The target was a DUF600 family protein from Bacillota: MNKVFEDDFLDVQSRIIALCVEFADNKADKVYAYGSIEENSISFNAFFNNGGQIKTTNNVVTDTDTIWDFLDLGESDLEKIKEICIHYGKPVPTELKMIYDCKTGQIDTKYQYNSICSAKTGIDSSEIFLKWLDEVRNGRDKTTL

The starting design was a 78-residue minibinder: SAAREANPLQAYITTALQDPEDKLRRLADAVERVKKAGSKEAAEVLEDVFDKLRALFEEAGDEESLEVLEELEEELYS

Modelled complex:
Amino acid sequence: MNKVFEDDFLDVQSRIIALCVEFADNKADKVYAYGSIEENSISFNAFFNNGGQIKTTNNVVTDTDTIWDFLDLGESDLEKIKEICIHYGKPVPTELKMIYDCKTGQIDTKYQYNSICSAKTGIDSSEIFLKWLDEVRNGRDKTTL
Amino acid sequence: SAAREANPLQAYITTALQDPEDKLRRLADAVERVKKAGSKEAAEVLEDVFDKLRALFEEAGDEESLEVLEELEEELYS
Repeated sequence: MNKVFEDDFLDVQSRIIALCVEFADNKADKVYAYGSIEENSISFNAFFNNGGQIKTTNNVVTDTDTIWDFLDLGESDLEKIKEICIHYGKPVPTELKMIYDCKTGQIDTKYQYNSICSAKTGIDSSEIFLKWLDEVRNGRDKTTL
Repeated sequence: SAAREANPLQAYITTALQDPEDKLRRLADAVERVKKAGSKEAAEVLEDVFDKLRALFEEAGDEESLEVLEELEEELYS
């Protein structure tokens, strides 16, 4: 029952990581991929450690169309995660924070399942993303591998 | 769908606005994409961004950036 679900879910998660690695032209040391899945809103973004510097998409790629394609594809993968969870009757994660160590191949993902970004809370997914970015830049991130 | 178009726009703007030298040029790229797509929801996201930036530039007295914002808003609906 859940073996097929796990395979499908992890395949998409691996696809998101591969997308990020390819976006950074295989030059990143670590990938930090953020996903937010709420009732009517899906948001994907990422940042990267390259040579000890934390870089956003604008710092990694100059071509605007490449950045838009990357964000479109990442959002599409999160939508697929949602579809897989619903299809198998599994809870949909509302937040994914994925860290991939490009040197070791290690993936660490933190999931949340409670609603986080809503009109009730007033929390925007971009605020969470930017806060996570800042935490990693300042060495306060608790999601280290 | 139109809702899904707005989501990548928000992510793009989030990082674009972190670049003090490029943010207006990146916003112009976003306007062009939204105009081509014809998405009403994405246009509403841009209007919210325009409102926030206008207030910021007015407070700073940055009249050059205010002129650019006006041109981008006109372009969105042209």

All structures and outcomes described here were computed rather than measured, and real binding may differ.

Our model estimated that T15S, in the loop after the binder's first helix, left binding about the same. T15 had rested against target T56 and F129 and hydrogen-bonded to T57 and, through its backbone, N58. Serine kept only T56 from that set but added a hydrogen bond to target N45. New contacts from binder R4, A11 and Q18 may have evened the trade. The starting design remained the parent sequence.

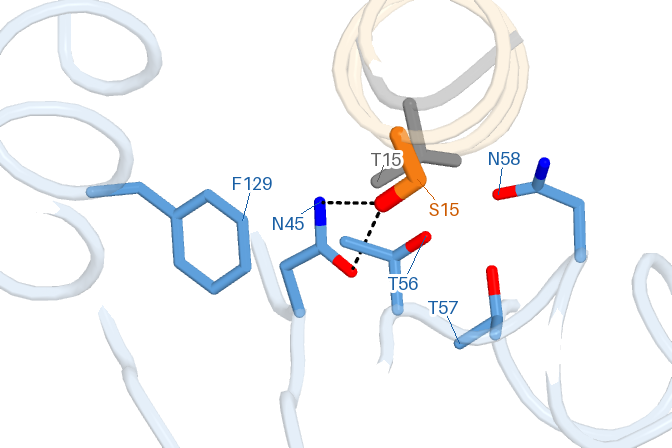
T15S is shown with the old side chain in gray, the new one in orange, and target N45, T56, T57, N58 and F129 in blue. Only one of the repeated predictions is pictured each time, with dashes for its possible hydrogen bonds; the description keeps to bonds found in a majority of the models.

After A16S, in the same loop, predicted binding deteriorated sharply. A16 had only grazed target N58, and the serine variant could not be placed on the target with confidence. So faint a contact did not explain so large an effect.

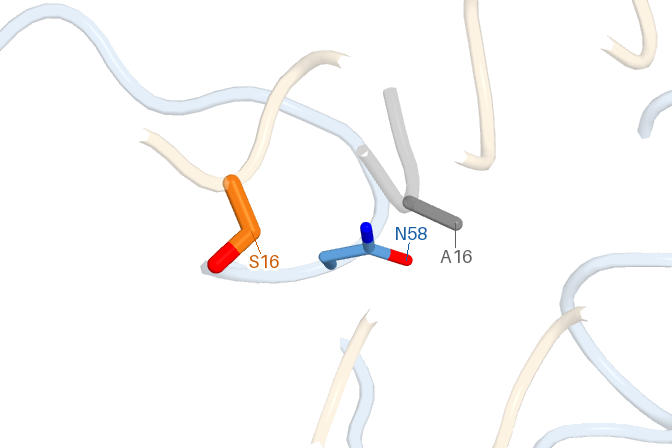
A16S is overlaid on the parent's pose beside target N58.

The next design tried A11T in the first helix; binding dropped, per the model. A11 had sat against target L71 while its backbone hydrogen-bonded to N45. No reliable pose emerged with threonine, whose branched side chain may have been too bulky where the binder's backbone came so close to the target.

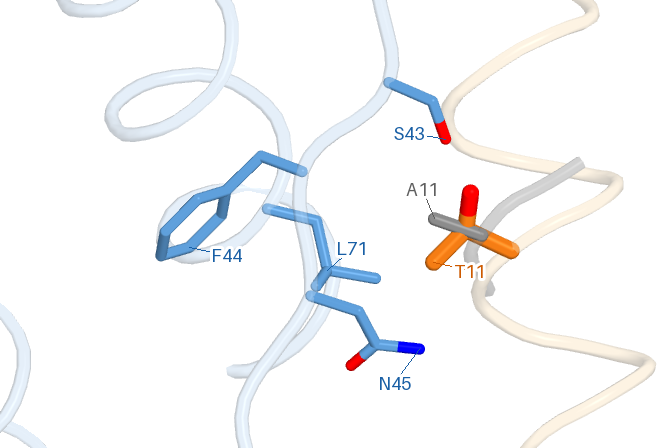
A11T is shown with target S43, F44, N45 and L71.

The L9Y variant, compared with the parent sequence, was expected to bind the target far more weakly. L9, also in the first helix, had leaned on target W68. The variant had no dependable pose to inspect, but a long, rigid phenol plausibly could not fit against the tryptophan as leucine had.

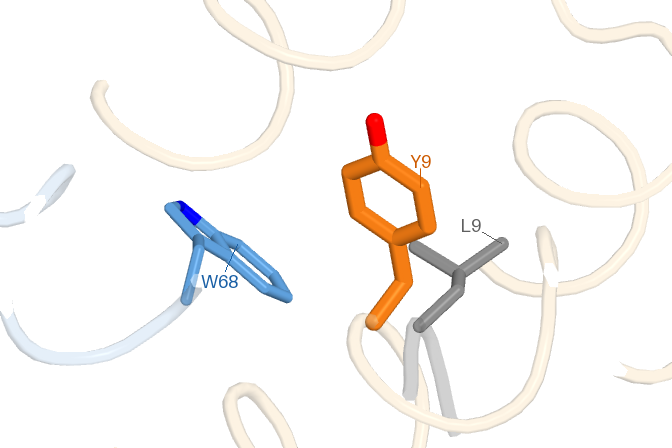
L9Y is shown next to target W68.

P8I pushed predicted binding strongly upward. P8, in the first helix, had touched target W68, D72 and E75, and isoleucine kept W68 and D72. One turn away, binder R4 gained a salt bridge to target D72, a hydrogen bond to its backbone and contact with E75. Isoleucine probably offered a good nonpolar surface to W68, and removing proline may have let the helix present R4 more favorably. This design became the parent sequence.

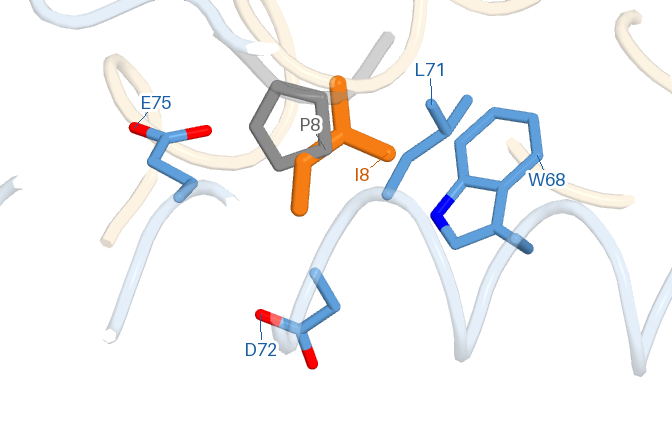
P8I is shown with target W68, L71, D72 and E75.

The computed binding call for A16L/R33Y was a large loss. Leucine in the loop only brushed target N58, as alanine had. In the second helix, tyrosine preserved R33's contact with target W68 but gave up its salt bridge to D65. Binder Y12 also lost a hydrogen bond to target T64, while binder T15 gained one to N58. The missing charge pair was a plausible cause, though neither substitution was tested alone.

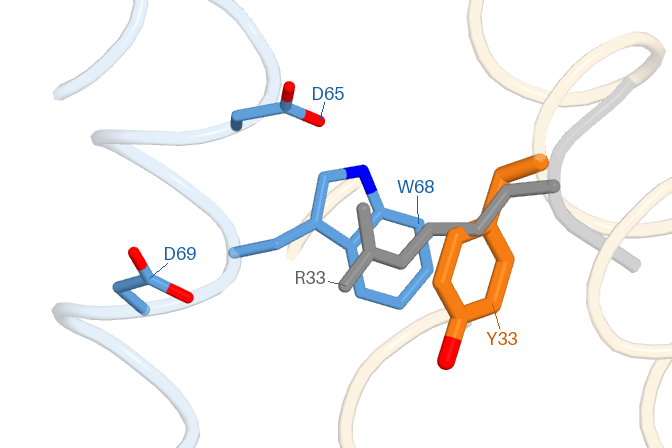
R33Y is shown with target D65, W68 and D69.

Our model estimated that R4Y/T14N greatly diminished binding. R4 had formed salt bridges with target D72 and E79 and a hydrogen bond with S76, while T14, in the loop, had lain against target S126, F129 and L130. The variant found no convincing placement. Tyrosine could not replace the charge, and asparagine probably suited the largely nonpolar patch less well, so either could have been responsible.

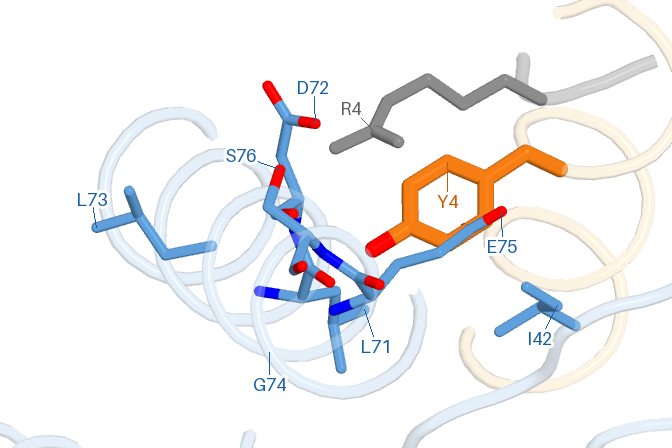
R4Y is overlaid on the parent's pose near target I42 and the stretch from L71 to S76.

Modelled binding after T15G deteriorated severely. In the parent sequence, this loop threonine had contacted target T56 and F129 and hydrogen-bonded to T57. Glycine removed the side chain and probably loosened the loop, which might explain why the complex could no longer be modelled with confidence.

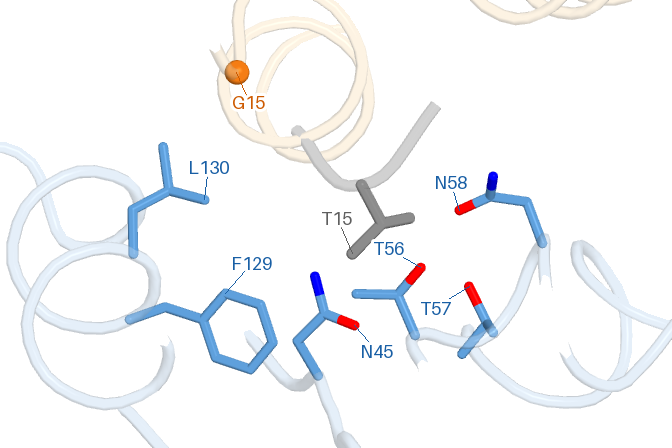
T15G is overlaid on the parent's pose among target N45, T56, T57, N58, F129 and L130.

Another design tried D19T, farther along the loop; binding fell steeply, per the model. D19 had made only glancing contact with target N58 and N59, and the variant's pose was uncertain. The contacts did not account for the result, although the aspartate may have helped shape the binder's own loop.

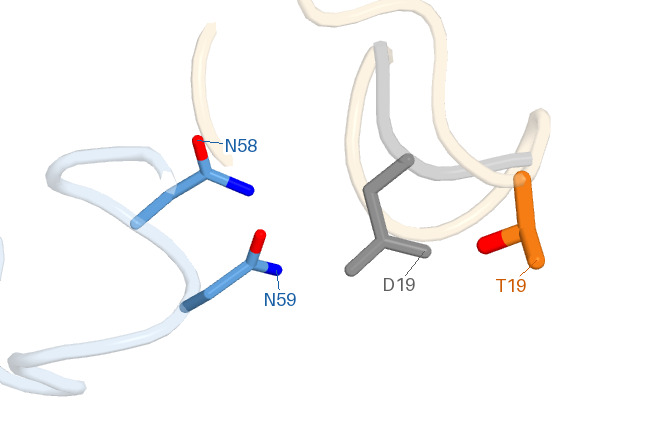
D19T is overlaid on the parent's pose beside target N58 and N59.

The Q10K variant was expected to bind the target more tightly than the parent sequence. Q10, in the first helix, had scarcely reached target D124 and S126, whereas lysine formed a salt bridge with D124. A long, positively charged side chain apparently put a nearly idle position to use against an acidic target loop. Q10K was carried forward alongside P8I.

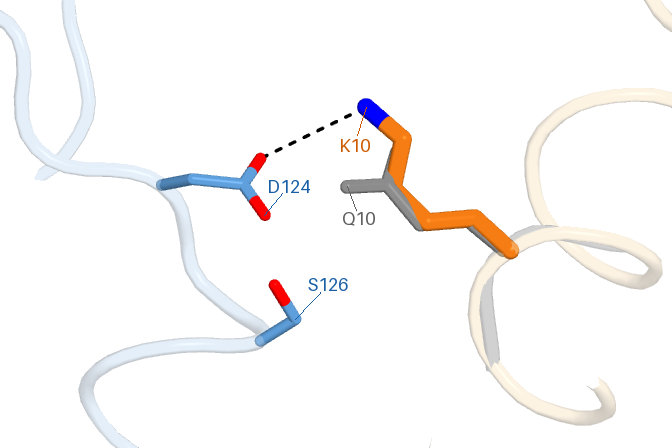
Q10K is shown with target D124 and S126.

Y12Q drove predicted binding far downward. Y12, in the first helix, had hydrogen-bonded to target T64 and nestled against T64, I67 and W68. Glutamine bonded to the T64 backbone and touched I67 and L71, but no longer reached W68. Binder R26 also lost its hold on target N58, V61 and T62, and new contacts from binder E5 and T15 did not compensate. The aromatic ring seemed to matter against this hydrophobic helix face.

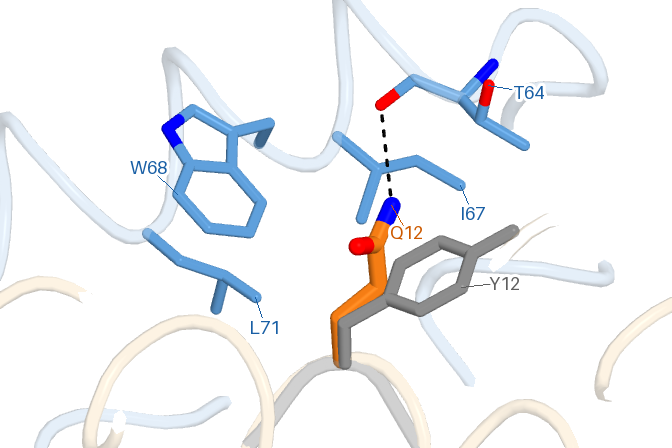
Y12Q is shown with target T64, I67, W68 and L71.

For E5A/Y12Q, the model's binding call was a heavy loss. In the first helix, alanine settled against target W68, which E5 had only skimmed. Q12 again bonded to the backbone of target T64 and touched I67 without reaching W68, and binder R4 and R26 both lost contacts. The small nonpolar addition at position 5 evidently could not stand in for the tyrosine ring.

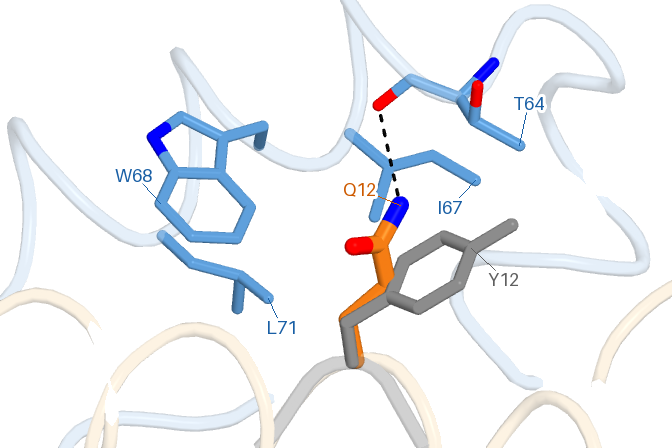
Y12Q, from the E5A/Y12Q design, is shown with target T64, I67, W68 and L71.

Our model estimated that Y12R weakened binding drastically. No trustworthy pose replaced the one in which tyrosine had met target T64, I67 and W68. Together with the glutamine result, this suggested that length and hydrogen bonding were not enough here, and that a charged group was a poor match for the surface.

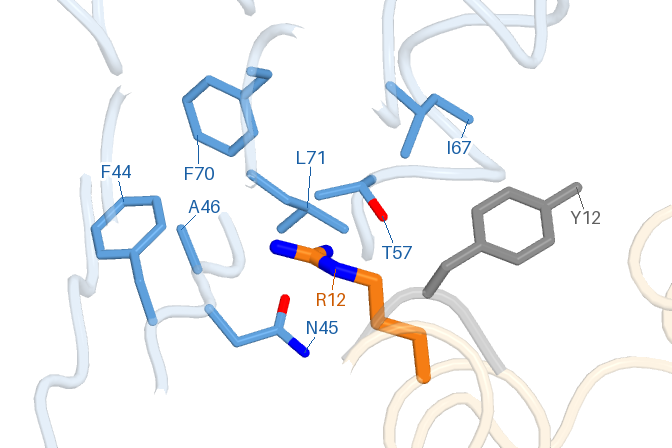
Y12R is overlaid on the parent's pose near target F44, N45, I67, F70 and L71.

Predicted binding of the target after I8Y deteriorated. I8 had rested on target W68 and D72, but the variant adopted a different pose, with Y8 hydrogen-bonding to the target's D11 and R15 and also touching its S14. The move suggested that the large ring was hard to accommodate at the original site.

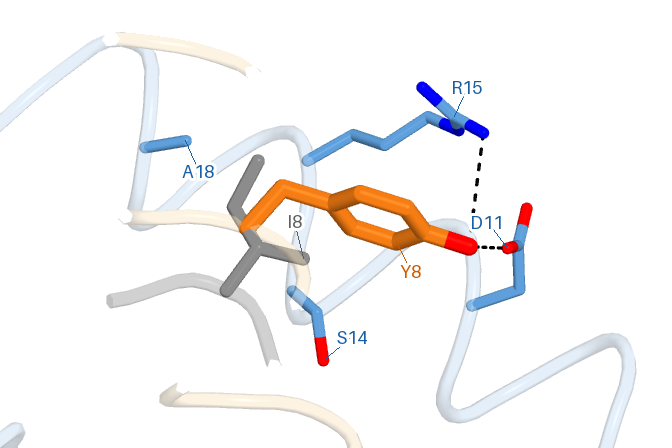
I8Y is shown with target D11, S14, R15 and A18, with the parent binder overlaid on the new pose.

The following design tried I8R; binding dropped, according to the model. Arginine lay along target W68, L71, D72 and E75 and formed salt bridges with both acids, and binder R4, N7 and Q18 added contacts. However, binder Y12 lost its hydrogen bond to target T64, and binder R26 lost those to the backbone of N58 and V61. The new charge pairs may have come at the expense of the fit elsewhere, and I8 stayed.

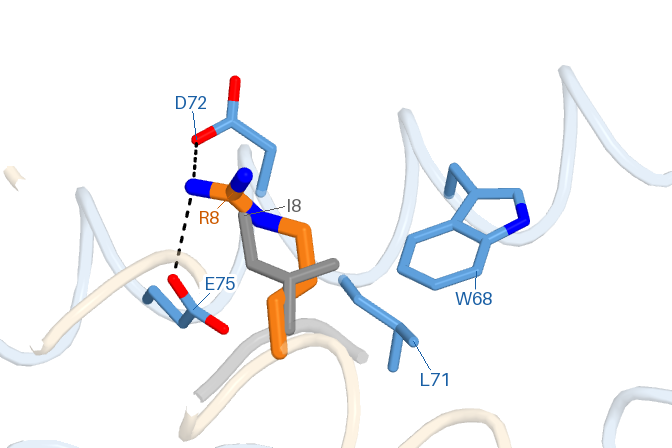
I8R is shown with target W68, L71, D72 and E75.

The D29N variant, set against the parent sequence, was expected to bind more weakly. In the second helix, asparagine retained both the packing and the hydrogen bond with target T64. Binder T15 gained a hydrogen bond to target N58, but binder R26 let go of V61 and T62. The aspartate's charge may have helped orient R26, about a helical turn away.

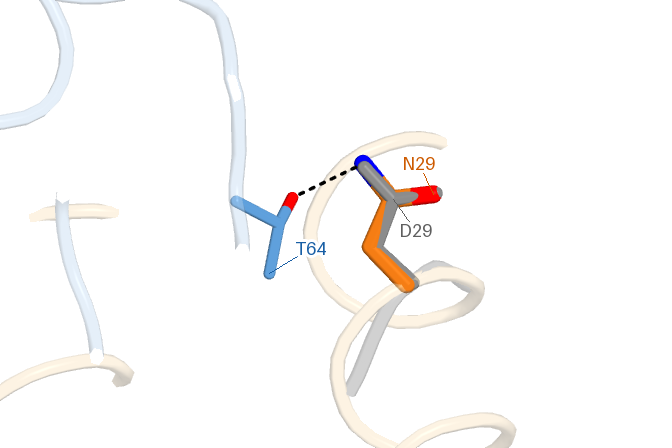
D29N is shown beside target T64.

Taken together, A11S/T15G pushed computed binding upward. S11 kept alanine's contacts with target N45 and L71 and added a hydrogen bond to the F44 backbone. G15 gave up target T56, T57 and F129 and only grazed L130. The pose shifted, bringing binder R4, A16 and D19 against target E79, N58 and T64, respectively, while binder N7, Y12 and Q18 each lost a contact. T15G alone had been strongly unfavorable before Q10K was adopted, so its effect appeared to depend on context. Glycine may have let the loop follow serine into a new fit, but A11S was never tested alone. Both substitutions entered the parent sequence.

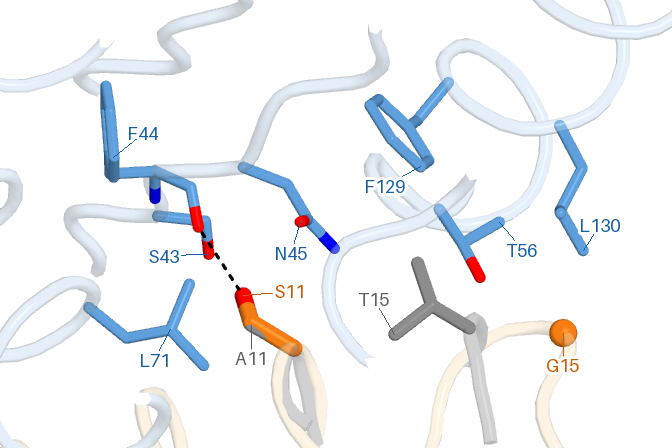
A11S/T15G is shown with target S43, F44, N45, T56, L71, F129 and L130.

The predicted binding call for Y12Q/R25Y was a large loss. Y12 had been seated against target T64, I67, W68 and L71, whereas R25, in the second helix, had made no lasting contact. The variant could not be placed reliably. The earlier Y12Q designs made removal of the ring the likelier cause, although R25Y could have contributed.

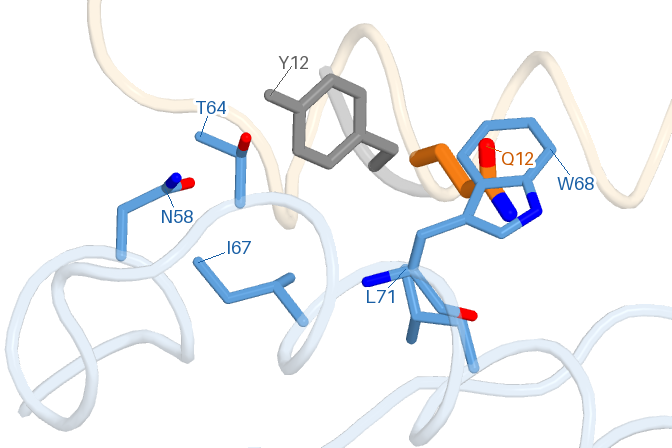
Y12Q is overlaid on the parent's pose with target N58, T64, I67, W68 and L71.

Our model estimated that R4H diminished binding sharply. Arginine had paired with target D72 and E79, hydrogen-bonded to S76 and lain against E75. Histidine held no consistent contact, the pose shifted, and binder T14 and A16 came away from target F129 and N58. Shorter and mostly uncharged, histidine probably could not span the acidic patch, and R4 was retained.

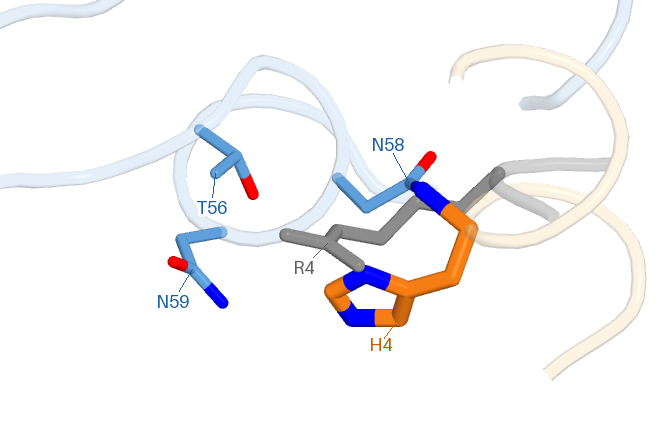
R4H is shown with target T56, N58 and N59, with the parent binder overlaid on the new pose.

The best design overall carried P8I/Q10K/A11S/T15G. It had a confidently modelled interface and was predicted to bind far better than the starting design.

Its sequence was: SAAREANILKSYITGALQDPEDKLRRLADAVERVKKAGSKEAAEVLEDVFDKLRALFEEAGDEESLEVLEELEEELYS

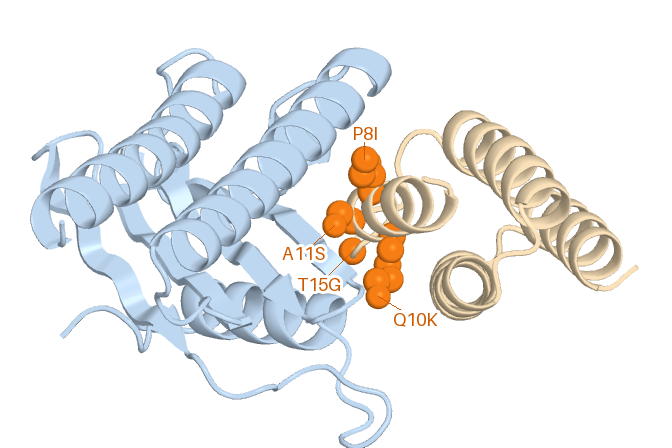
The final complex is shown with the target in pale blue, the binder in pale orange and the side chains that differ from the start as orange spheres.

The predictions favored a binder whose first helix matched both the acidic and the hydrophobic parts of the target helix running from T64 to E79. That meant arginine at binder position 4 for target D72 and E79, aliphatic side chains at 8 and 9 for W68, and tyrosine at 12 for T64, I67, W68 and L71. They also favored lysine at 10, facing target D124, and a small residue at 11, close to the target strand at F44 and N45, with serine preferred when paired with glycine at 15. Around this core, binder T14 covered target S126, F129 and L130. Binder D22, R26 and K52 met target T64, D65 and D124, respectively, although those three positions were never varied.

The predictions argued against histidine at binder position 4, tyrosine at 8 or 9, threonine at 11, and glutamine or arginine at 12. Added salt bridges were no guarantee, since isoleucine outperformed arginine at 8. They also favored leaving binder A16, D19 and D29 alone, as even modest substitutions there reduced expected binding, and keeping S11 and G15 together as a pair.